# Design review of a nanobody against anaerobic typically selenocysteine-containing protein

The target was anaerobic typically selenocysteine-containing protein from Methylobacteriaceae, possibly a single domain of it.

Target sequence: MLRHAPLGLGLMTILFAQAAAAQGKPDTPPKSASMPSVELKITKQDGKAVCSPTELRLAANSNVTINIISQSDSPVMLTSLNQFKNDQILHHDGDLAHAASGDGYTVKQNGKGVLKLRTLAAGEQEYGCASINNQKEVFRGKLILSPPSE

Starting nanobody sequence: EVQLVESGGGVVQPGGSLRLSCAASGFTISKYNMYWYRQAAGIERELIASILTDGDTDYVDSVKGRFTISRDNSENTMYLQMNSLRAEDTGLYYCARPKSLWLLLFGGGSDGYAYWGQGTLVTVSS

Predicted complex (target, then binder):
């Protein structure tokens, strides 16, 4: 009977540890009153605004800070179904122009801003952005609200 | 009640100038991002210029350098100065006040994302 030994001690320690973990799902949201800040990055690709991450994951029913960084050479409108409504905004600062419609923000060209908000109950909704000068090419992402961990 | 009334359209020769006005009532114009759109026959409305609440302006490339958006807060009126007019500038010109960013981006193409005026016609022909 033939036995095949495995070829060599290949380096089994291919610890691509953290690069593949960039899928953006938090393992365990903090239980405290303060949450880690989340980054929202805006770029412009062929005249279209692109927001990152495509799946914006936040702890539900929590006070959350979003740091917004735009690398777009034009202002970009940012909105969601319900989460960016005025009733949910605790504070905004920096290069954010509040939409008087009360459901989002315009981020100034090459601007940086901070948005502090009270997140809604667990669930999903759409969020999106578009360049003010290309309003028909909308980036569509998801805002995913998950229960805080115990 | 929010109302927008455009005026100042007319017939002009290529290379000519027009100044459009958008008189606003029912709200304070300086508290909203305001837009000019135009619509040529057989084409959907297109954005051409914007003025933000802080006074910053932006333009689409086809009008940059020829058109200037401005406002007079004491008159509650927005303007579009149009210079070096071309035949392709012919169309119906609308001012708009945003009503919902959500509807603008996700509303499926309806006009319900803004309050609109009735439009003012600009014809550029020799």
């Amino acid at each position: 009977m033939l036995r095949h030994a495995p070829l060599g001690l290949g380096l089994m320690t291919i610890l691509f540890a953290q690069a593949a973990a960039a899928q953006g799902k938090p393992d365990t949201p903090p239980k405290s009153a303060s949450m880690p800040s989340v980054e929202l990055k805006i770029t412009k690709q062929d005249g279209k605004a692109v927001c990152s991450p495509t799946e914006l994951r936040l702890a539900a029913n929590s006070n959350v800070t979003i740091n917004i960084i735009s690398q777009s050479d034009s202002p970009v409108m940012l909105t969601s179904l319900n989460q960016f409504k005025n009733d949910q905004i605790l504070h905004h600062d920096g290069d954010l122009a509040h939409a008087a419609s009360g459901d989002g923000y315009t981020v100034k060209q090459n601007g940086k801003g901070v948005l502090k908000l009270r997140t809604l109950a667990a669930g999903e909704q759409e969020y999106g952005c578009a360049s003010i000068n290309n309003q028909k090419e909308v980036f569509r992402g998801k805002l995913i609200l998950s229960p805080p961990s115990e | 009640e929010v109302q927008l009334v455009e005026s100042g359209g007319g017939v002009v020769q290529p290379g000519g100038s027009l100044r459009l006005s958008c008189a606003a009532s029912g709200f304070t114009i300086s508290k909203y991002n305001m837009y000019w759109y135009r619509q040529a026959a057989g084409i959907e409305r297109e954005l051409i210029a914007s003025i933000l609440t802080d006074g910053d302006t932006d333009y689409v490339d086809s009008v940059k350098g020829r058109f200037t958006i401005s406002r007079d807060n004491s008159e509650n009126t927005m303007y579009l100065q149009m210079n070096s007019l071309r035949a392709e500038d012919t169309g119906l010109y609308y001012c708009a006040r945003p009503k919902s960013l959500w509807l603008l981006l996700f509303g499926g193409g309806s006009d319900g994302y803004a309050y609109w005026g009735q439009g003012t016609l600009v014809t550029v022909s020799s």

All structures and binding effects described here were predicted by computation, and none was measured.

## CDR3 and CDR2 packing

The first variant, p.Trp102Met/p.Leu104Trp/p.Leu105Trp (numbered sequentially along the chain), ranked far worse than the start. In the binder's CDR3, Trp102 had rested on target Ser80, Leu81 and Glu126, Leu104 on target Met77 and Gln135, and Leu105 on target Met77, Thr79, Cys129, Ala130 and Val138. The variant could not be placed reliably. Two adjacent tryptophans may have crowded a surface that accommodated leucines, but the three effects were not separated.

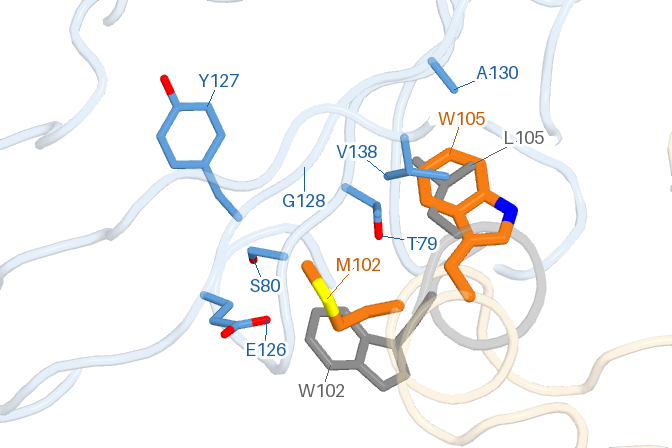
Mutations p.Leu105Trp and p.Trp102Met near target Thr79, Glu126 and Val138, with old side chains gray, new ones orange and target residues blue. Each close-up shows one of several predicted models, with close polar atoms joined by dashes; some don't hold up in repeat predictions, and the text doesn't count them.

Also made from the start, p.Thr53Ser/p.Asp58Tyr/p.Trp102Phe ranked better and became the current lead. Binder Phe102 kept the tryptophan's contacts, including a backbone hydrogen bond to target Asp103, and added packing and a backbone hydrogen bond with target Thr79. In CDR2, Tyr58 stayed against target Pro75 and reached Ile132, without the aspartate's hydrogen bond to target Asn133. Binder Ser50 loosened from that isoleucine, and position 53 made little contact in either form. Both new rings plausibly fitted better, though no single mutation could be credited.

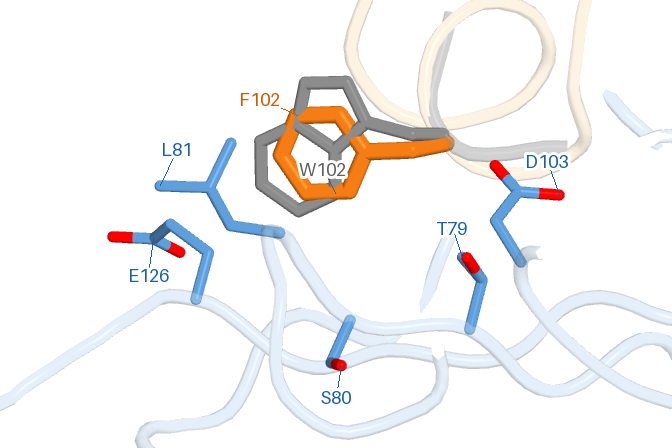
Mutation p.Trp102Phe among target Thr79, Ser80, Leu81, Asp103 and Glu126.

By the score, p.Ser50Trp/p.Tyr58His/p.Phe102Asn was far inferior to the current lead, and its pose was uncertain. Binder Ser50 had only grazed target Ile132, which did not necessarily leave room for tryptophan. The other mutations put smaller, more polar groups where rings had covered target Pro75 and Leu81, probably at a cost in packing.

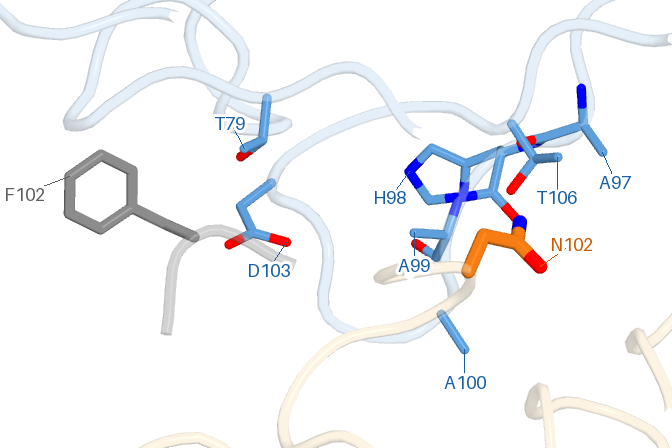
Mutation p.Phe102Asn, laid onto the earlier design's pose, with target Thr79, Ala99, Asp103 and Thr106.

## CDR1 and CDR2 around target Ile132 and Ala97

The single mutation p.Tyr35Lys was predicted to be harmful and was dropped. Tyr35 in the binder's CDR1 had leaned on target Ile132, whereas lysine only brushed target Met77 and Gln135. A flexible, charged chain was presumably a poorer partner for isoleucine than a flat ring.

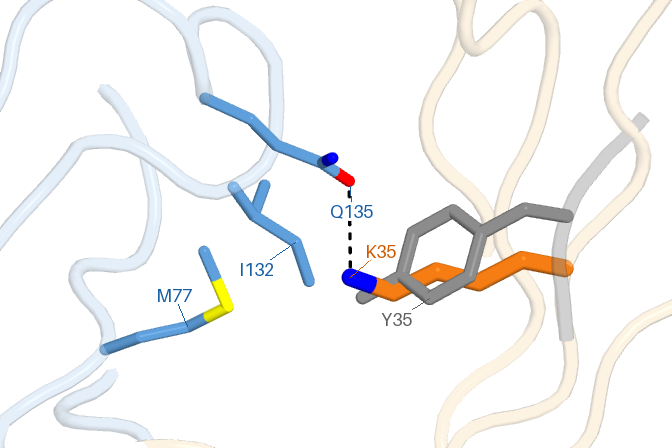
Mutation p.Tyr35Lys beside target Met77, Ile132 and Gln135.

With p.Leu52Phe, the nanobody was expected to be a stronger binder, and this variant became the current lead. In the previous lead, CDR2 Leu52 had touched target Ile132, while phenylalanine spread across target Pro75, Ala97 and Thr106. Binder Lys31 gained a backbone-to-backbone hydrogen bond with target Ala100, and binder Ser53 bonded to the backbone of target His98. Framework Leu47 moved from target Gln135 to Ile132, and CDR3 gave up contacts with target Ala99 and Arg140. Aromatic rings often stack well on proline, which may have contributed.

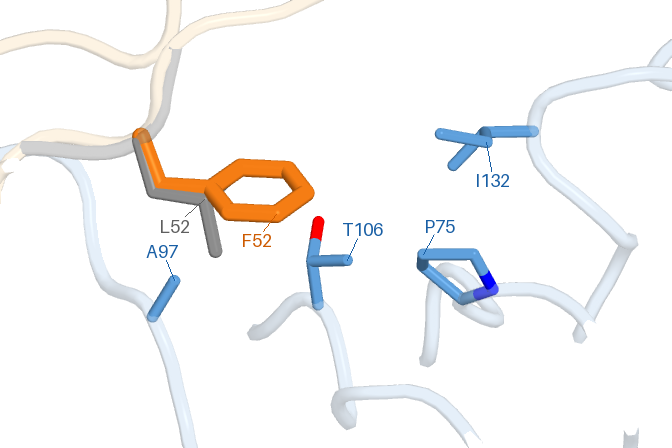
Mutation p.Leu52Phe, with the old binder laid onto the new pose, near target Pro75, Ala97, Thr106 and Ile132.

Variant p.Asn33Trp ranked far worse. Asn33 in the binder's CDR1 had skimmed target Ala97, His98, Ala99 and Thr106, and tryptophan pressed against the same residues. However, the hydrogen bonds from binder Lys31 and Ser53 disappeared. The indole may have pushed the neighbouring loops out of position, costing more than its packing supplied.

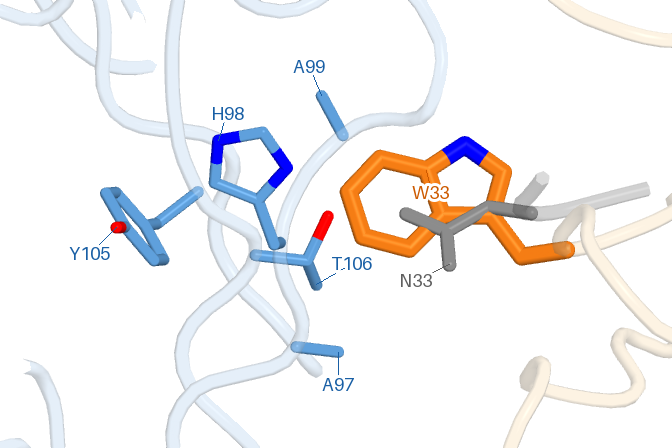
Mutation p.Asn33Trp against target Ala97, His98, Ala99, Tyr105 and Thr106.

## Contacts across the three CDRs

By the model, p.Asp54Leu/p.Arg97Gln/p.Phe102Ile was much less likely to bind than the current lead. Binder Asp54 had formed a salt bridge with target Lys108, and leucine found no lasting partner. Binder Ile102 still reached target Leu81 and Asp103 but lost Thr79, Ser80 and Glu126. Binder position 97 exchanged a faint contact with target Ser101 for packing on Ala100. New contacts with target Met77, Thr106 and Gln109 appeared elsewhere, while binder Lys31 and Ser53 lost their hydrogen bonds. The missing charge pair and ring were both plausible causes.

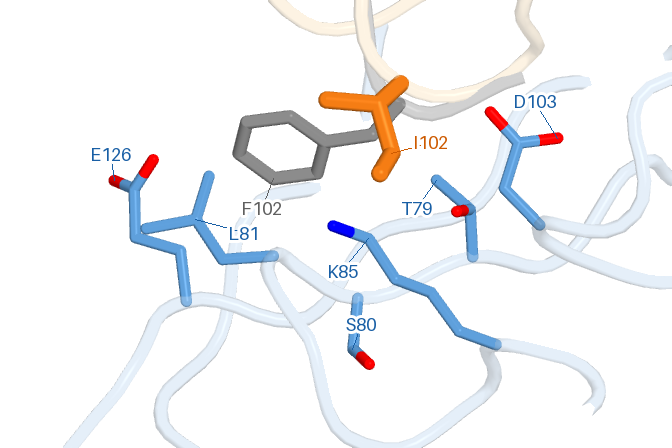
Mutation p.Phe102Ile with target Thr79, Ser80, Leu81, Asp103 and Glu126.

The combination p.Phe52Trp/p.Tyr58Ile/p.Leu105Asn was predicted to be very harmful, and it gave no dependable pose. In the current lead, binder Tyr58 lay against target Ser74, Pro75 and Ile132 and hydrogen-bonded to Asn133, a bond that an isoleucine side chain cannot make. The variant also enlarged the binder's ring at 52 and replaced Leu105 with a polar amide, probably ill suited to target Met77 and Val138.

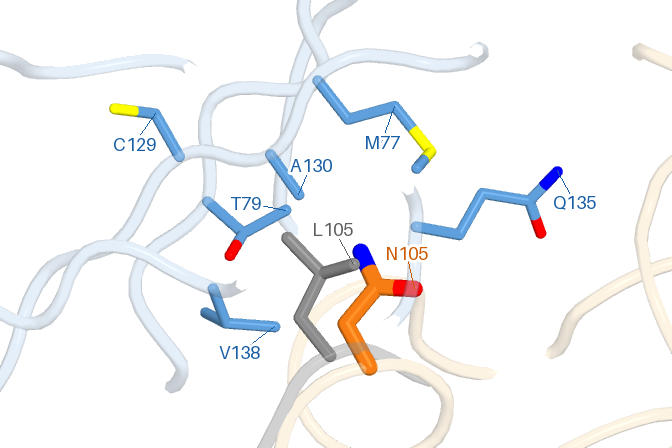
Mutation p.Leu105Asn near target Met77, Thr79, Cys129, Ala130 and Val138.

Variant p.Lys31Asp/p.Phe52Leu/p.Ser100Asn was far inferior by the score. Binder Asp31 lost the backbone hydrogen bond with target Ala100, and binder Asn100 touched target Asp103 without serine's hydrogen bond. Binder Leu52 returned to target Ile132, leaving Pro75, Ala97 and Thr106, and the bond from binder Ser53 vanished. Since leucine had already ranked below phenylalanine here, the reversion probably explained part of the decline.

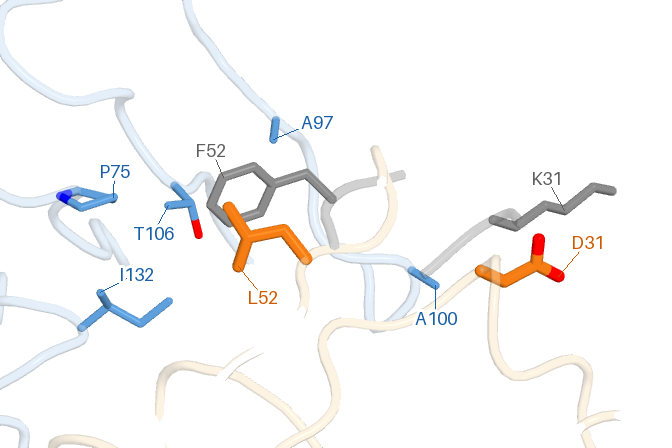
Mutations p.Phe52Leu and p.Lys31Asp with target Pro75, Ala97, Ala100, Thr106 and Ile132.

## Around target Asp103 and Lys108

On its own, p.Ser100Leu was predicted to be harmless, ranking about level with the current lead, which was retained. This CDR3 position traded its hydrogen bond to target Asp103 for packing on the same residue, and binder Leu105 slipped off target Thr79. The serine's bond therefore appeared replaceable.

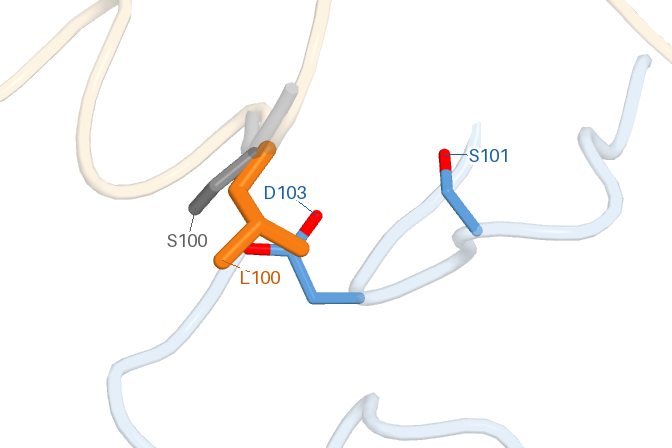
Mutation p.Ser100Leu beside target Ser101 and Asp103.

Mutation p.Phe102Ala gave what was expected to be a weaker binder. Alanine preserved the backbone hydrogen bond to target Asp103, but lost the one to Thr79 and all packing on target Thr79, Ser80, Leu81 and Glu126. A new contact between binder Leu105 and target Gly128 did not compensate. This isolated change suggested that the ring itself mattered.

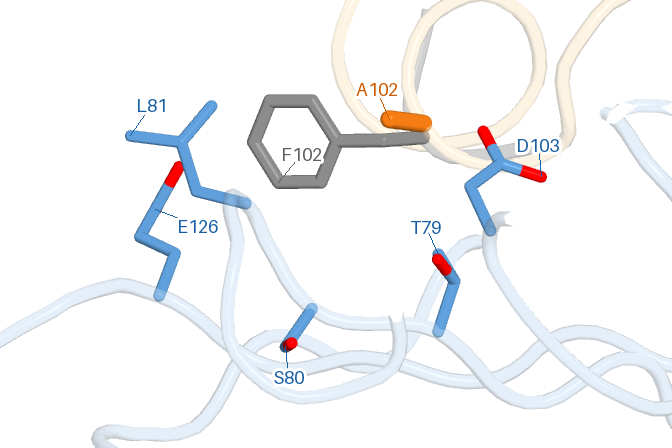
Mutation p.Phe102Ala among target Thr79, Ser80, Leu81, Asp103 and Glu126.

In CDR2, p.Asp54Phe ranked far worse. It removed the carboxylate that paired with target Lys108, and the model found no trustworthy placement. Together with the earlier variant containing Leu54, this pointed to a need for negative charge, although the added hydrophobic bulk could also have been responsible.

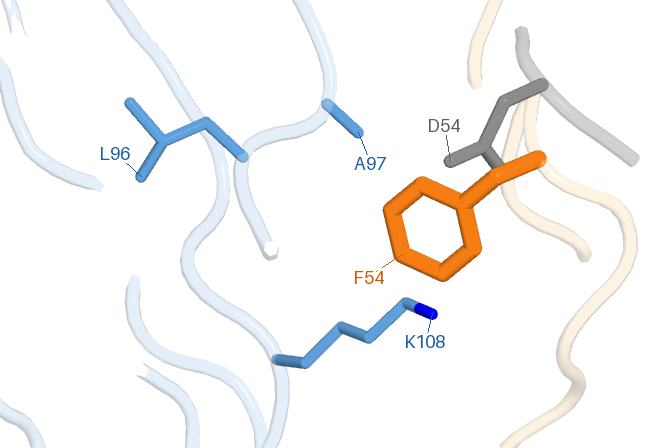
Mutation p.Asp54Phe near target Leu96, Ala97 and Lys108.

## The target's strands and flanking loops

Variant p.Leu105Trp was much less likely to bind, by the model. Tryptophan retained the leucine's contacts with target Met77, Thr79, Cys129, Ala130 and Val138, adding packing on Gly128 and a backbone hydrogen bond to Arg140. Elsewhere, binder Leu101 left target Gly104, and binder Lys31 and Ser53 lost their hydrogen bonds. The local contacts did not explain the result, but accommodating the indole may have shifted the whole nanobody.

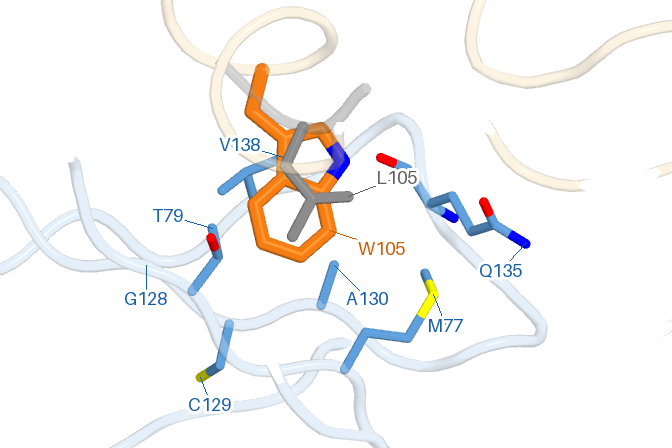
Mutation p.Leu105Trp against target Met77, Thr79, Gly128, Ala130 and Val138.

For p.Tyr32His/p.Tyr58Val/p.Ser100Arg, the prediction was a much weaker binder, with an unresolved pose. Binder Tyr32 had packed against target Ala99 and Ser101 and hydrogen-bonded to the latter, a reach that histidine might lack. Binder Val58 was probably too short to replace tyrosine between target Ser74 and Asn133. Arginine at binder position 100 could in principle have paired with target Asp103, but its separate effect remained unknown.

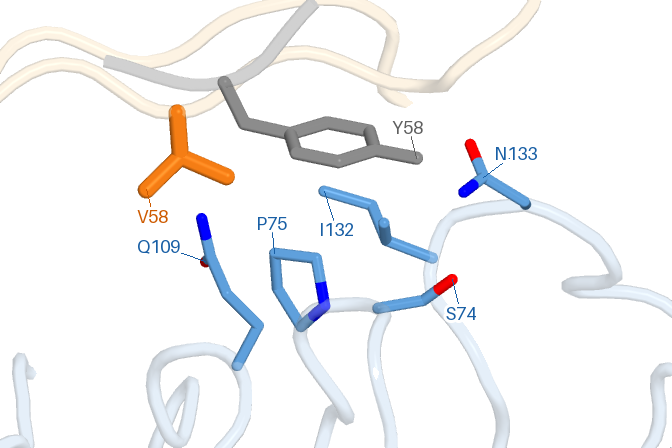
Mutation p.Tyr58Val with target Ser74, Pro75, Ile132 and Asn133.

Variant p.Leu101Gly was inferior by the score. Glycine kept this CDR3 position's backbone hydrogen bond to target Asp103 but lost the packing on target Met77, Thr79, Gly104 and Tyr105. Reduced hydrophobic burial was the likely cost, perhaps along with a more flexible loop.

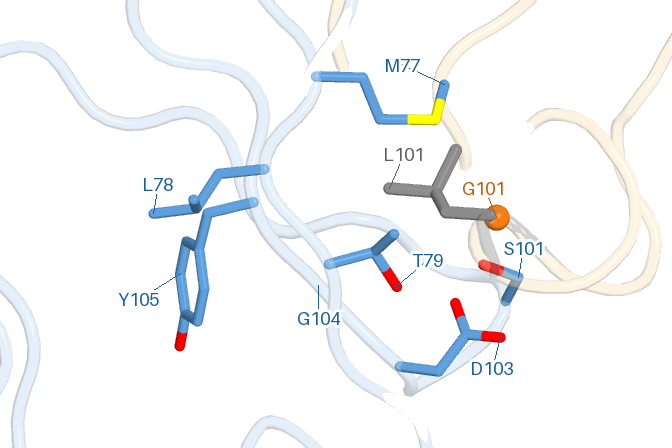
Mutation p.Leu101Gly near target Met77, Thr79, Asp103, Gly104 and Tyr105.

In CDR1, p.Lys31Arg ranked better and became the current lead. Lysine had packed against target Ala100 and shared a backbone hydrogen bond with it, whereas arginine only brushed target His98 and Ala100. The contacts did not explain the gain. The result also showed that losing this bond was unlikely, by itself, to account for the earlier declines.

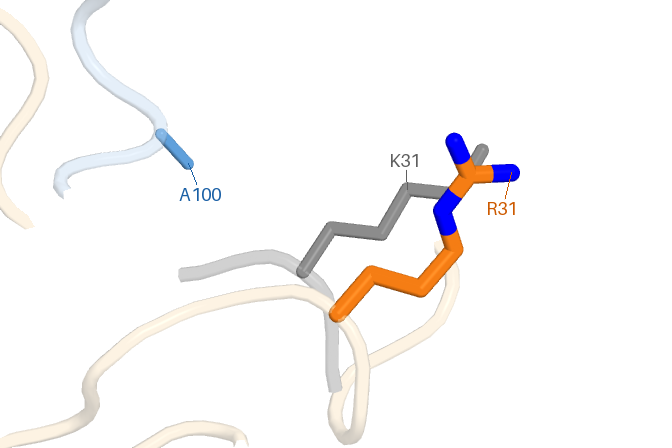
Mutation p.Lys31Arg beside target Ala100.

## The whole interface

The best design overall carried p.Lys31Arg/p.Leu52Phe/p.Thr53Ser/p.Asp58Tyr/p.Trp102Phe and ranked far better than the start.

Final sequence: EVQLVESGGGVVQPGGSLRLSCAASGFTISRYNMYWYRQAAGIERELIASIFSDGDTYYVDSVKGRFTISRDNSENTMYLQMNSLRAEDTGLYYCARPKSLFLLLFGGGSDGYAYWGQGTLVTVSS

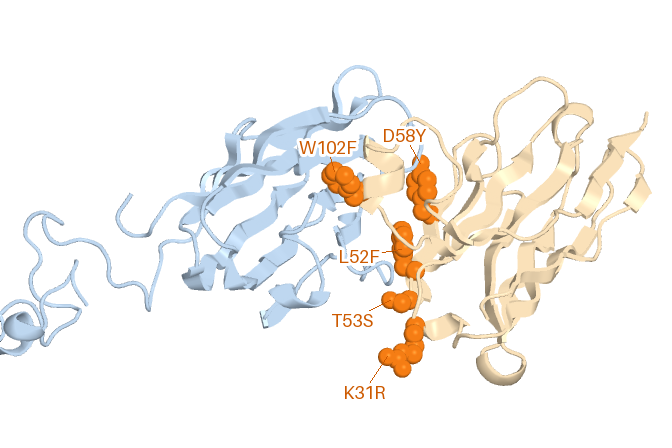
The final complex, with the target pale blue, the binder pale orange and side chains that differ from the start as orange spheres.

The predictions favored a hydrophobic CDR3 on the target's strands around Met77 and Thr79, with leucines at binder positions 101 and 105 and phenylalanine at 102. Binder Leu104 and Phe106 extended this patch, and framework Tyr37 and Glu44 paired with target Gln135 and Lys136, but none of these was tested alone.

Around target Pro75 and Ile132, the model preferred aromatic side chains: binder Tyr35, Phe52 and, on less direct evidence, Tyr58. It also favored binder Asp54 opposite target Lys108, joined in the final pose by binder Asp56, and arginine over lysine at 31. Binder position 100 accepted serine or leucine.

The predictions argued against tryptophan at binder positions 33 and 105, lysine at 35, hydrophobic residues at 54, and stripping the side chains from 101 or 102. Extra contacts from a bulkier residue did not reliably improve predicted binding.